# Reshaping a helical minibinder against Cas2

An asparagine on a strand of the CRISPR-associated endoribonuclease Cas2, from Helicobacter cetorum, offered a polar foothold between two hydrophobic neighbours. The starting design, a 91-residue minibinder, hydrogen-bonded to it from helices 1 and 2, while helix 4 covered other strands and loops. All structures and binding effects described here were computed, and none was measured.

Target sequence: MKFLITYDIIHNKKRKLLAEELEKHGTRVNLSVFECELTETKFKQLVFKIKKMIRSKNGNVRFYRLCSNCEDKSFEIGEKRGIFKPYDDFI

Starting binder: SSPAHRAVIEILRRAWRAYRREARRLRRQGGLSDEEIERRAKRPNDRRMIRLARRYLRRGPSIYAGLSPRARRQFRRILEDLLERGERSLS

Predicted starting complex, target first:
């Protein structure tokens, strides 16, 4: 599975930890933006880590699913910004 | 990935190259913290990101021609997100 992952996290330490985790799965393409290739197992592990790190008011992480007809496969974690489904509603 | 997804990634990479060039210039000057270098180098990154995102939003390149209505909405949404992030950063 290929994703463009964006984040908006105010806490410097949490932001740095997320960036370090994302570098294990892909390449930075800009500030706070990564292109990642994930197996289903690694995807579930990553989402679990992010949900523990990014509690409701700590920031926002968005997953853009990169494939044809994948628009409904995109979601967000953390602070709801109204553009995407929460991860829990994704499944 | 689609031509539209490749275009978004290329916008981000072109902006990132502007960031890296400015950061190297500032580092050669000396006397700035890493945080101050990042803050200053973000400006040319965000200006380029905004310029390229606006160009795609205004004219819709040939990459729209092969997209489903759903894929066009996702592409436009990503471009709007990039534009909002850059404009907020530079305001």
């Amino acid at each position: 599975m290929k994703f463009l992952i964006t984040y908006d996290i105010i806490h410097n330490k949490k932001r740095k930890l997320l960036a370090e985790e994302l570098e294990k799965h892909g390449t930075r393409v800009n500030l706070s933006v990564f292109e990642c290739e994930l197996t289903e197992t690694k995807f579930k592990q990553l989402v679990f880590k992010i949900k523990k790190m990014i509690r409701s008011k700590n920031g926002n992480v968005r997953f853009y699913r990169l494939c044809s007809n994948c628009e409904d496969k995109s979601f967000e974690i953390g602070e709801k910004r109204g553009i995407f489904k929460p991860y829990d509603d994704f499944i | 990935s689609s031509p539209a997804h490749r275009a978004v990634i290329e916008i981000l990479r072109r902006a990132w190259r502007a960031y890296r060039r400015e950061a190297r210039r500032l580092r050669r000057q000396g006397g700035l913290s890493d945080e101050e270098i990042e803050r200053r180098a973000k400006r040319p990154n965000d200006r380029r990101m905004i310029r390229l995102a606006r160009r795609y939003l205004r004219r819709g390149p040939s990459i729209y021609a092969g997209l489903s209505p759903r894929a066009r909405r996702q592409f436009r949404r990503i471009l709007e997100d990039l534009l909002e992030r850059g404009e907020r950063s530079l305001s």

Each candidate added mutations to the working design, the best binder so far, and was compared with it.

## Helices 1 and 4 on the target's strands

The first candidate, I9F/Q74E, was predicted to bind worse. In helix 1, F9 kept the isoleucine's contact with target E35 and added V29. In helix 4, Q74 had hydrogen-bonded to target S74 and the R65 backbone while resting against E71, but glutamate kept only the S74 bond. A negative charge near target E71 may have been unfavourable, although neither mutation was tested alone.

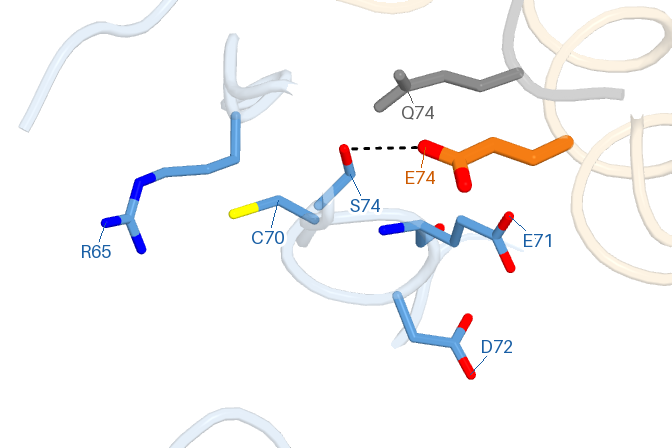
Q74E beside target R65, E71 and S74, with the old side chain gray, the new one orange and target residues blue. Only one of the repeated predictions is pictured each time, with dashes for its possible hydrogen bonds; some don't hold up in repeat predictions, and the text doesn't count them.

L12H was also predicted to bind more weakly. This helix 1 leucine had nestled among target L4, V29, V33 and the asparagine, N30, to which its backbone hydrogen-bonded. Histidine retained only V33, the binder shifted, and helix 4 lost hydrogen bonds to target R65 and Y64. A polar ring probably suited this largely hydrophobic patch poorly.

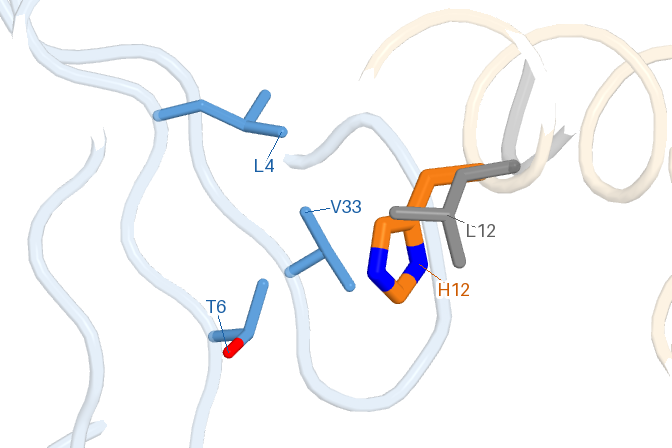
L12H near target L4, T6 and V33, with the old binder laid onto the new pose.

V8I was superior by the score and became the working design. Both side chains only grazed target L4 from helix 1, so the contacts did not explain the gain.

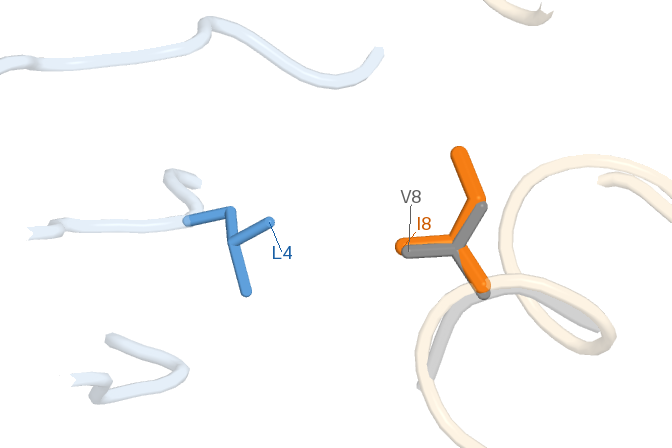
V8I beside target L4.

## Helices 1 and 2 near target L31 and N12

A15Q/W16V/E38I was predicted to bind far worse. In helix 1, A15 had brushed target N30 and W16 had covered R28 through L31, while E38 in helix 2 had leaned on L31. The candidate could not be placed reliably on the target. Swapping a broad ring for a small, helix-disfavouring valine was one plausible cause.

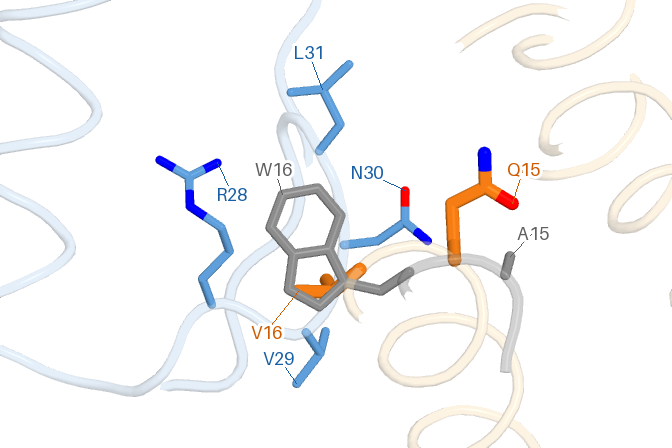
W16V and A15Q near target R28, V29, N30 and L31, laid onto the earlier pose.

Y19I/E35Y proved far inferior by the score. Y19 in helix 1 had rested on target L31, and binder E35 in helix 2 had just reached target N12. With no dependable binding arrangement for the candidate, the loss could not be traced to either mutation.

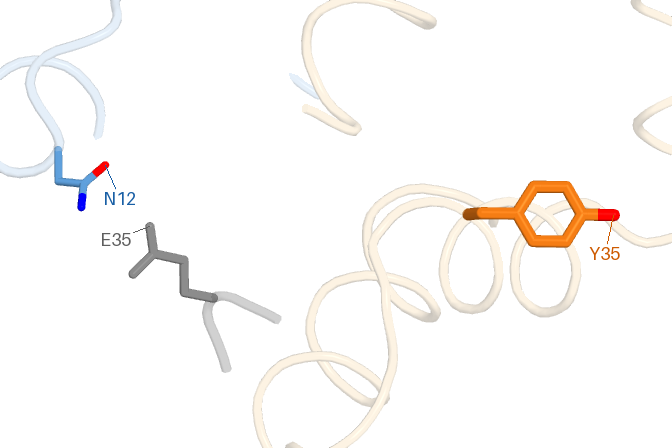
Binder E35Y near target N12, laid onto the earlier pose.

E35R was predicted to be harmless but no better, and was not kept. Arginine skimmed target N12 as glutamate had, suggesting that charge mattered little at this peripheral position.

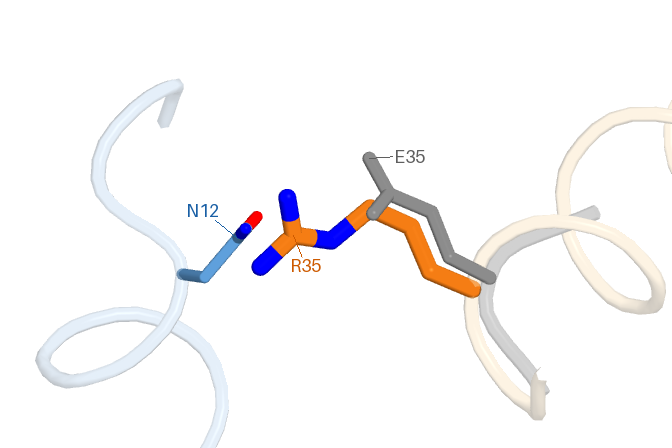
Binder E35R beside target N12.

## Helix 4 and the contacts around target N30

Q74Y/F75Y/E80R, all in helix 4, was predicted to bind more tightly and was carried forward. Y74 preserved the glutamine's hydrogen bond to the target R65 backbone, bonded to S74, and lay against C70, E71 and F84. Positions 75 and 80 had lacked stable contacts; now Y75 hydrogen-bonded to the target C67 backbone and R80 grazed target D88. Binder H5 also gained contacts with target K2 and E35. Tyrosine's combination of ring and hydroxyl may have suited this partly polar surface, though no single mutation could be credited.

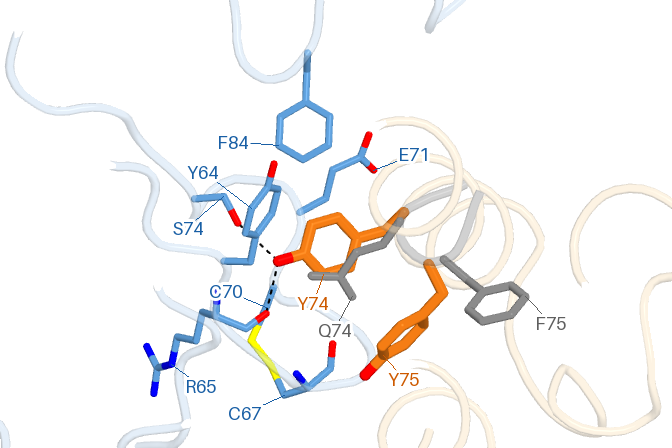
Q74Y and F75Y among target R65, C67, C70, E71, S74 and F84.

Y19F/R85W was level with the working design by the score and was set aside. F19 sat more fully on target L31 than the tyrosine had. In helix 4, W85 exchanged arginine's hydrogen bond to the target Y7 backbone for packing against T6, S32 and V33, and binder E84 gained a salt bridge to target K85. Gains and losses may have cancelled.

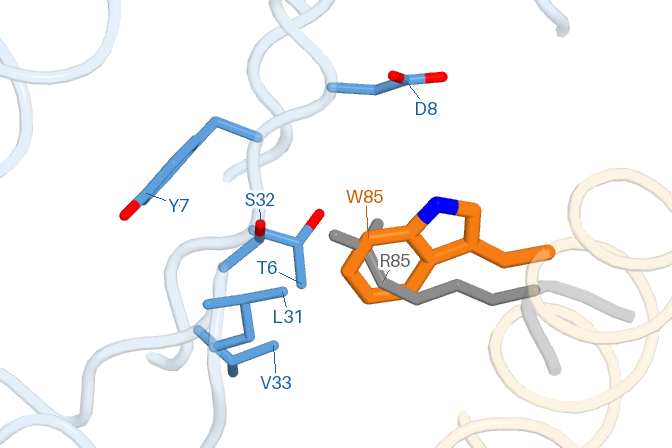
R85W near target T6, Y7, S32 and V33.

Weaker binding was predicted for N45I/Y74H. Isoleucine removed the hydrogen bond from helix 2 to target N30. H74 kept most of the tyrosine's contacts but lost the bond to target S74. Either missing bond could have contributed.

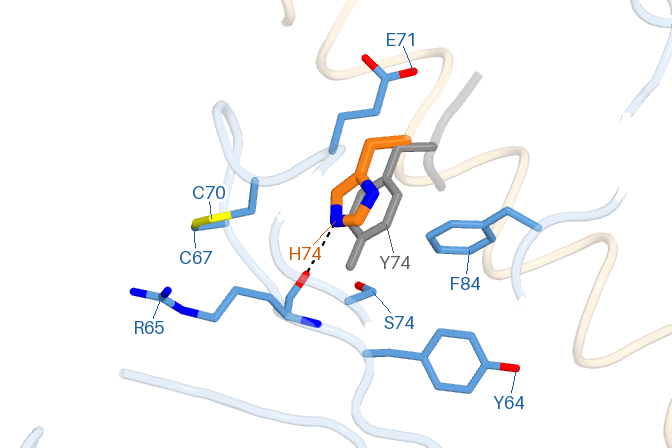
Y74H among target R65, C70, E71, S74 and F84.

## Helix 1 along target V29 and E35

I11V/W16L was predicted to bind better, and both mutations joined the working design. Position 11 had no lasting contact before or after. L16 lay on target V29 and N30, giving up the tryptophan's reach to R28 and L31. Leucine may have fitted more comfortably, but the smaller footprint did not itself explain the improvement.

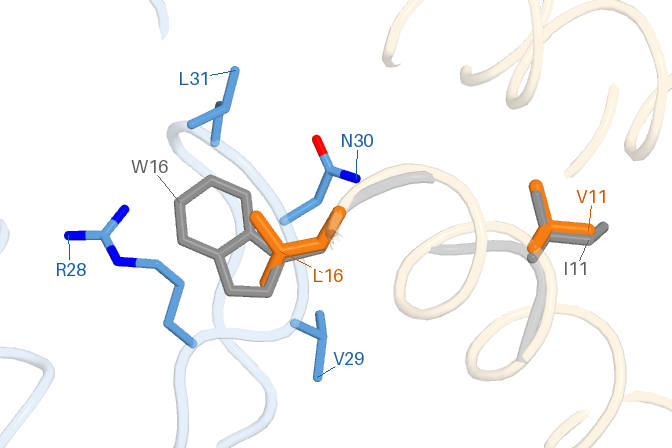
W16L and I11V with target R28, V29, N30 and L31.

I9M/R73K was inferior by the score. M9 kept the contact with target E35 and added L4, while position 73 in helix 4 remained without a steady partner. Binder A71 lost its contact with target S68. That loss, or the cost of ordering a flexible methionine, might have outweighed the extra packing.

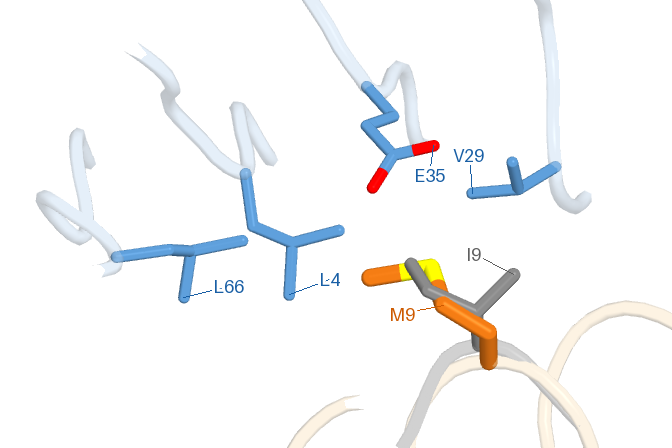
I9M among target L4, V29, E35 and L66.

## Target Y64, the acidic loop and the V29 strand

R13V/I78L was predicted to be very harmful. Like the arginine, V13 in helix 1 touched target V29, and it added a hydrogen bond between their backbones. L78 in helix 4 stayed on target Y64. Elsewhere, however, binder L16 left target V29, and binder R70 lost its salt bridge to target E71. Changed side-chain shapes may have disturbed the seating of both helices.

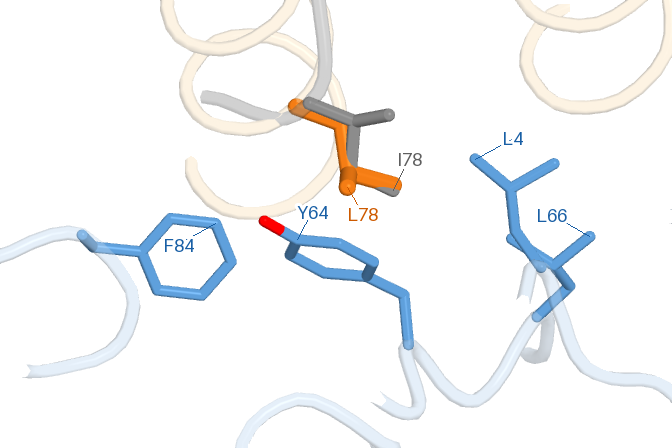
I78L among target L4, Y64, L66 and F84.

Much weaker binding was predicted for L16A/R70F. Alanine scarcely reached target V29 and N30, where leucine had packed. In helix 4, R70 had formed salt bridges with target E71 and D72, whereas phenylalanine merely brushed E71. Lost packing and lost charge pairing were both plausible causes.

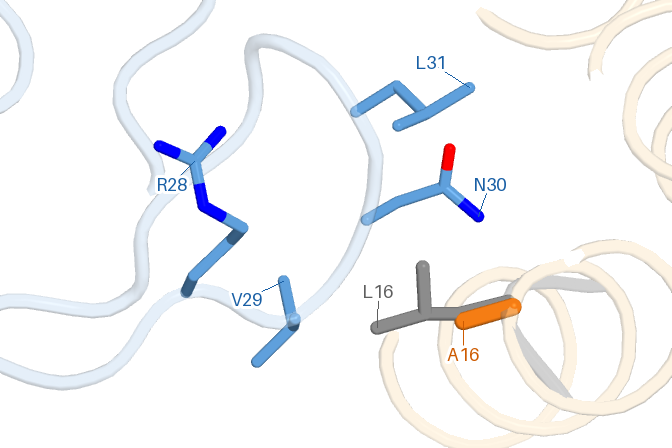
L16A beside target R28, V29, N30 and L31.

R73Y/R85Q was far inferior by the score. Unlike the arginine it replaced, Y73 engaged the target, bonding to the K85 backbone and lying against Y87 and F90. However, Q85 lost the hydrogen bond to the target Y7 backbone, and binder L16 slipped off target V29. New contacts near the target's C-terminus apparently did not compensate.

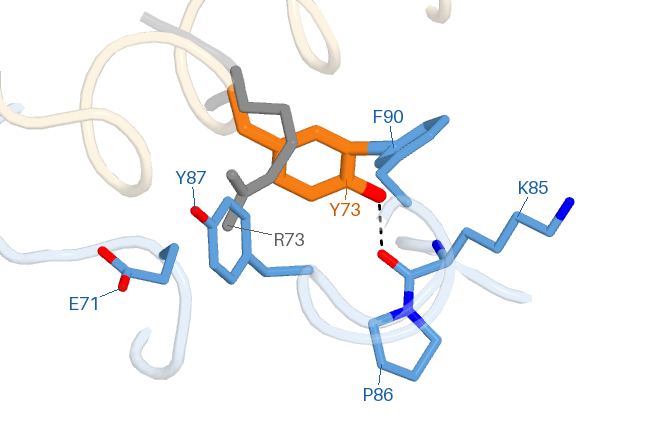
R73Y near target K85, Y87 and F90.

E38Q/R70A/Y74H was predicted to bind worse. Position 38 had no stable contact in either form. A70 gave up the salt bridges to target E71 and D72, and H74 kept the bond to the target R65 backbone but lost C70, E71 and S74. A looser hold on this acidic loop was the likely explanation.

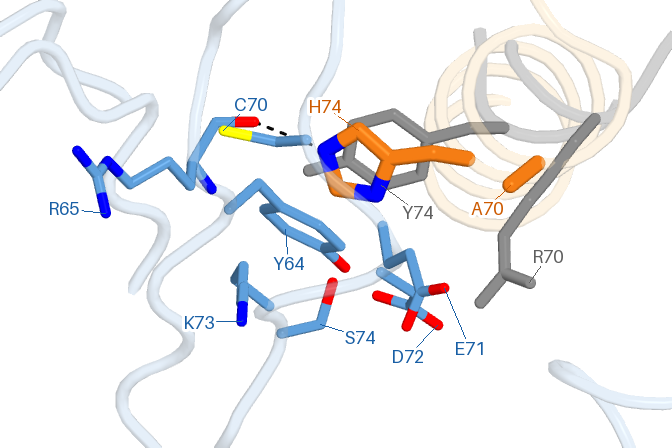
Y74H and R70A near target R65, C70, E71, D72 and S74.

## The strand surface around target V33 and R62

L12R/L67V/R85P was predicted to be severely harmful. L12 had filled the patch around target L4 and V33, the binder's loop residue L67 had grazed target S68, and R85 had bonded to the target Y7 backbone. No trustworthy complex emerged. A charge in a hydrophobic patch and a proline in a helix were both possible causes.

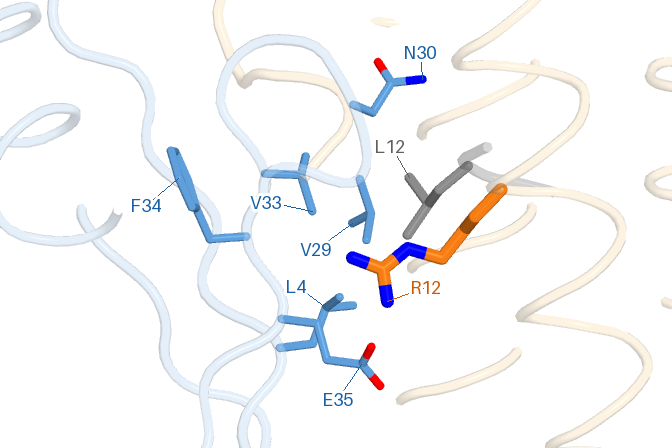
L12R near target L4, V29, N30 and V33, laid onto the earlier pose.

For Y74E/D81P, binding was predicted to be far weaker. Y74 had engaged target R65, C70, E71 and S74, while D81 in helix 4 had formed a salt bridge with target R62 and a hydrogen bond with Y64. The candidate's placement was too uncertain to assign contacts. Glutamate may have been repelled by the acidic loop, and proline may have distorted the helix besides removing the carboxylate.

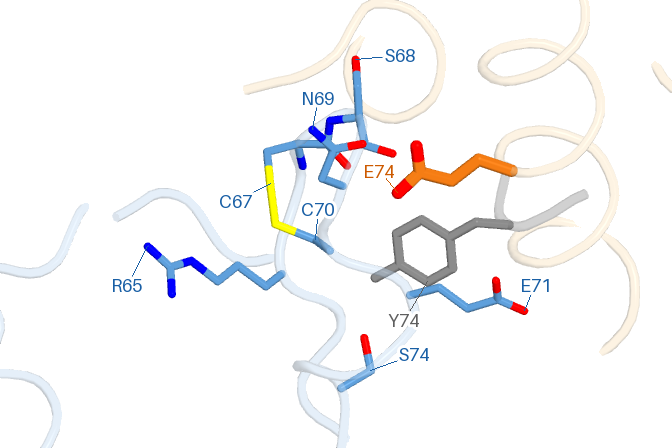
Y74E near target R65, C70, E71 and S74, laid onto the earlier pose.

## The whole interface

The best design carried V8I/I11V/W16L/Q74Y/F75Y/E80R. It was predicted to bind far better than the starting design, with a confidently modelled interface.

Final binder: SSPAHRAIIEVLRRALRAYRREARRLRRQGGLSDEEIERRAKRPNDRRMIRLARRYLRRGPSIYAGLSPRARRYYRRILRDLLERGERSLS

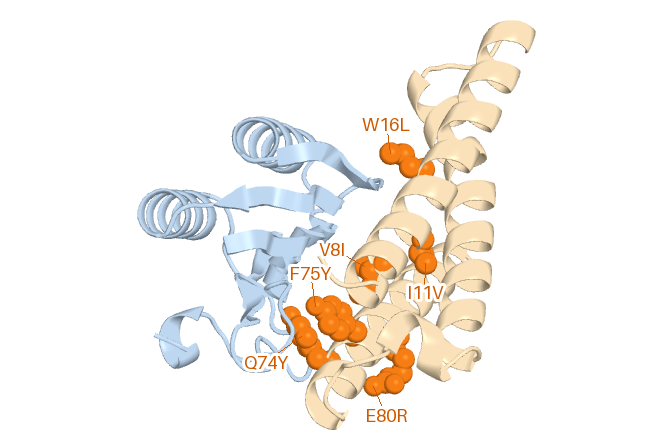
The final complex, with the target pale blue, the binder pale orange and side chains that differ from the start as orange spheres.

On helix 1, the predictions favoured aliphatic side chains: L12 in the patch formed by target L4, V29 and V33, L16 over target V29 and N30, and isoleucines at positions 8 and 9. The best design also retained an aromatic ring at position 19 against target L31, and N45 as a hydrogen-bond partner for target N30.

On helix 4, they favoured R70 opposite target E71 and D72, Y74 for both packing and hydrogen bonding, I78 on target Y64, D81 paired with target R62, and R85 reaching the target Y7 backbone. Most of these preferences were inferred from combined mutations and remained tentative.

The predictions argued against polar or charged residues at position 12, very small ones at 16, uncharged ones at 70, acids at 74 and prolines within helix 4. They also gave little reason to trade established hydrogen bonds and salt bridges for extra packing.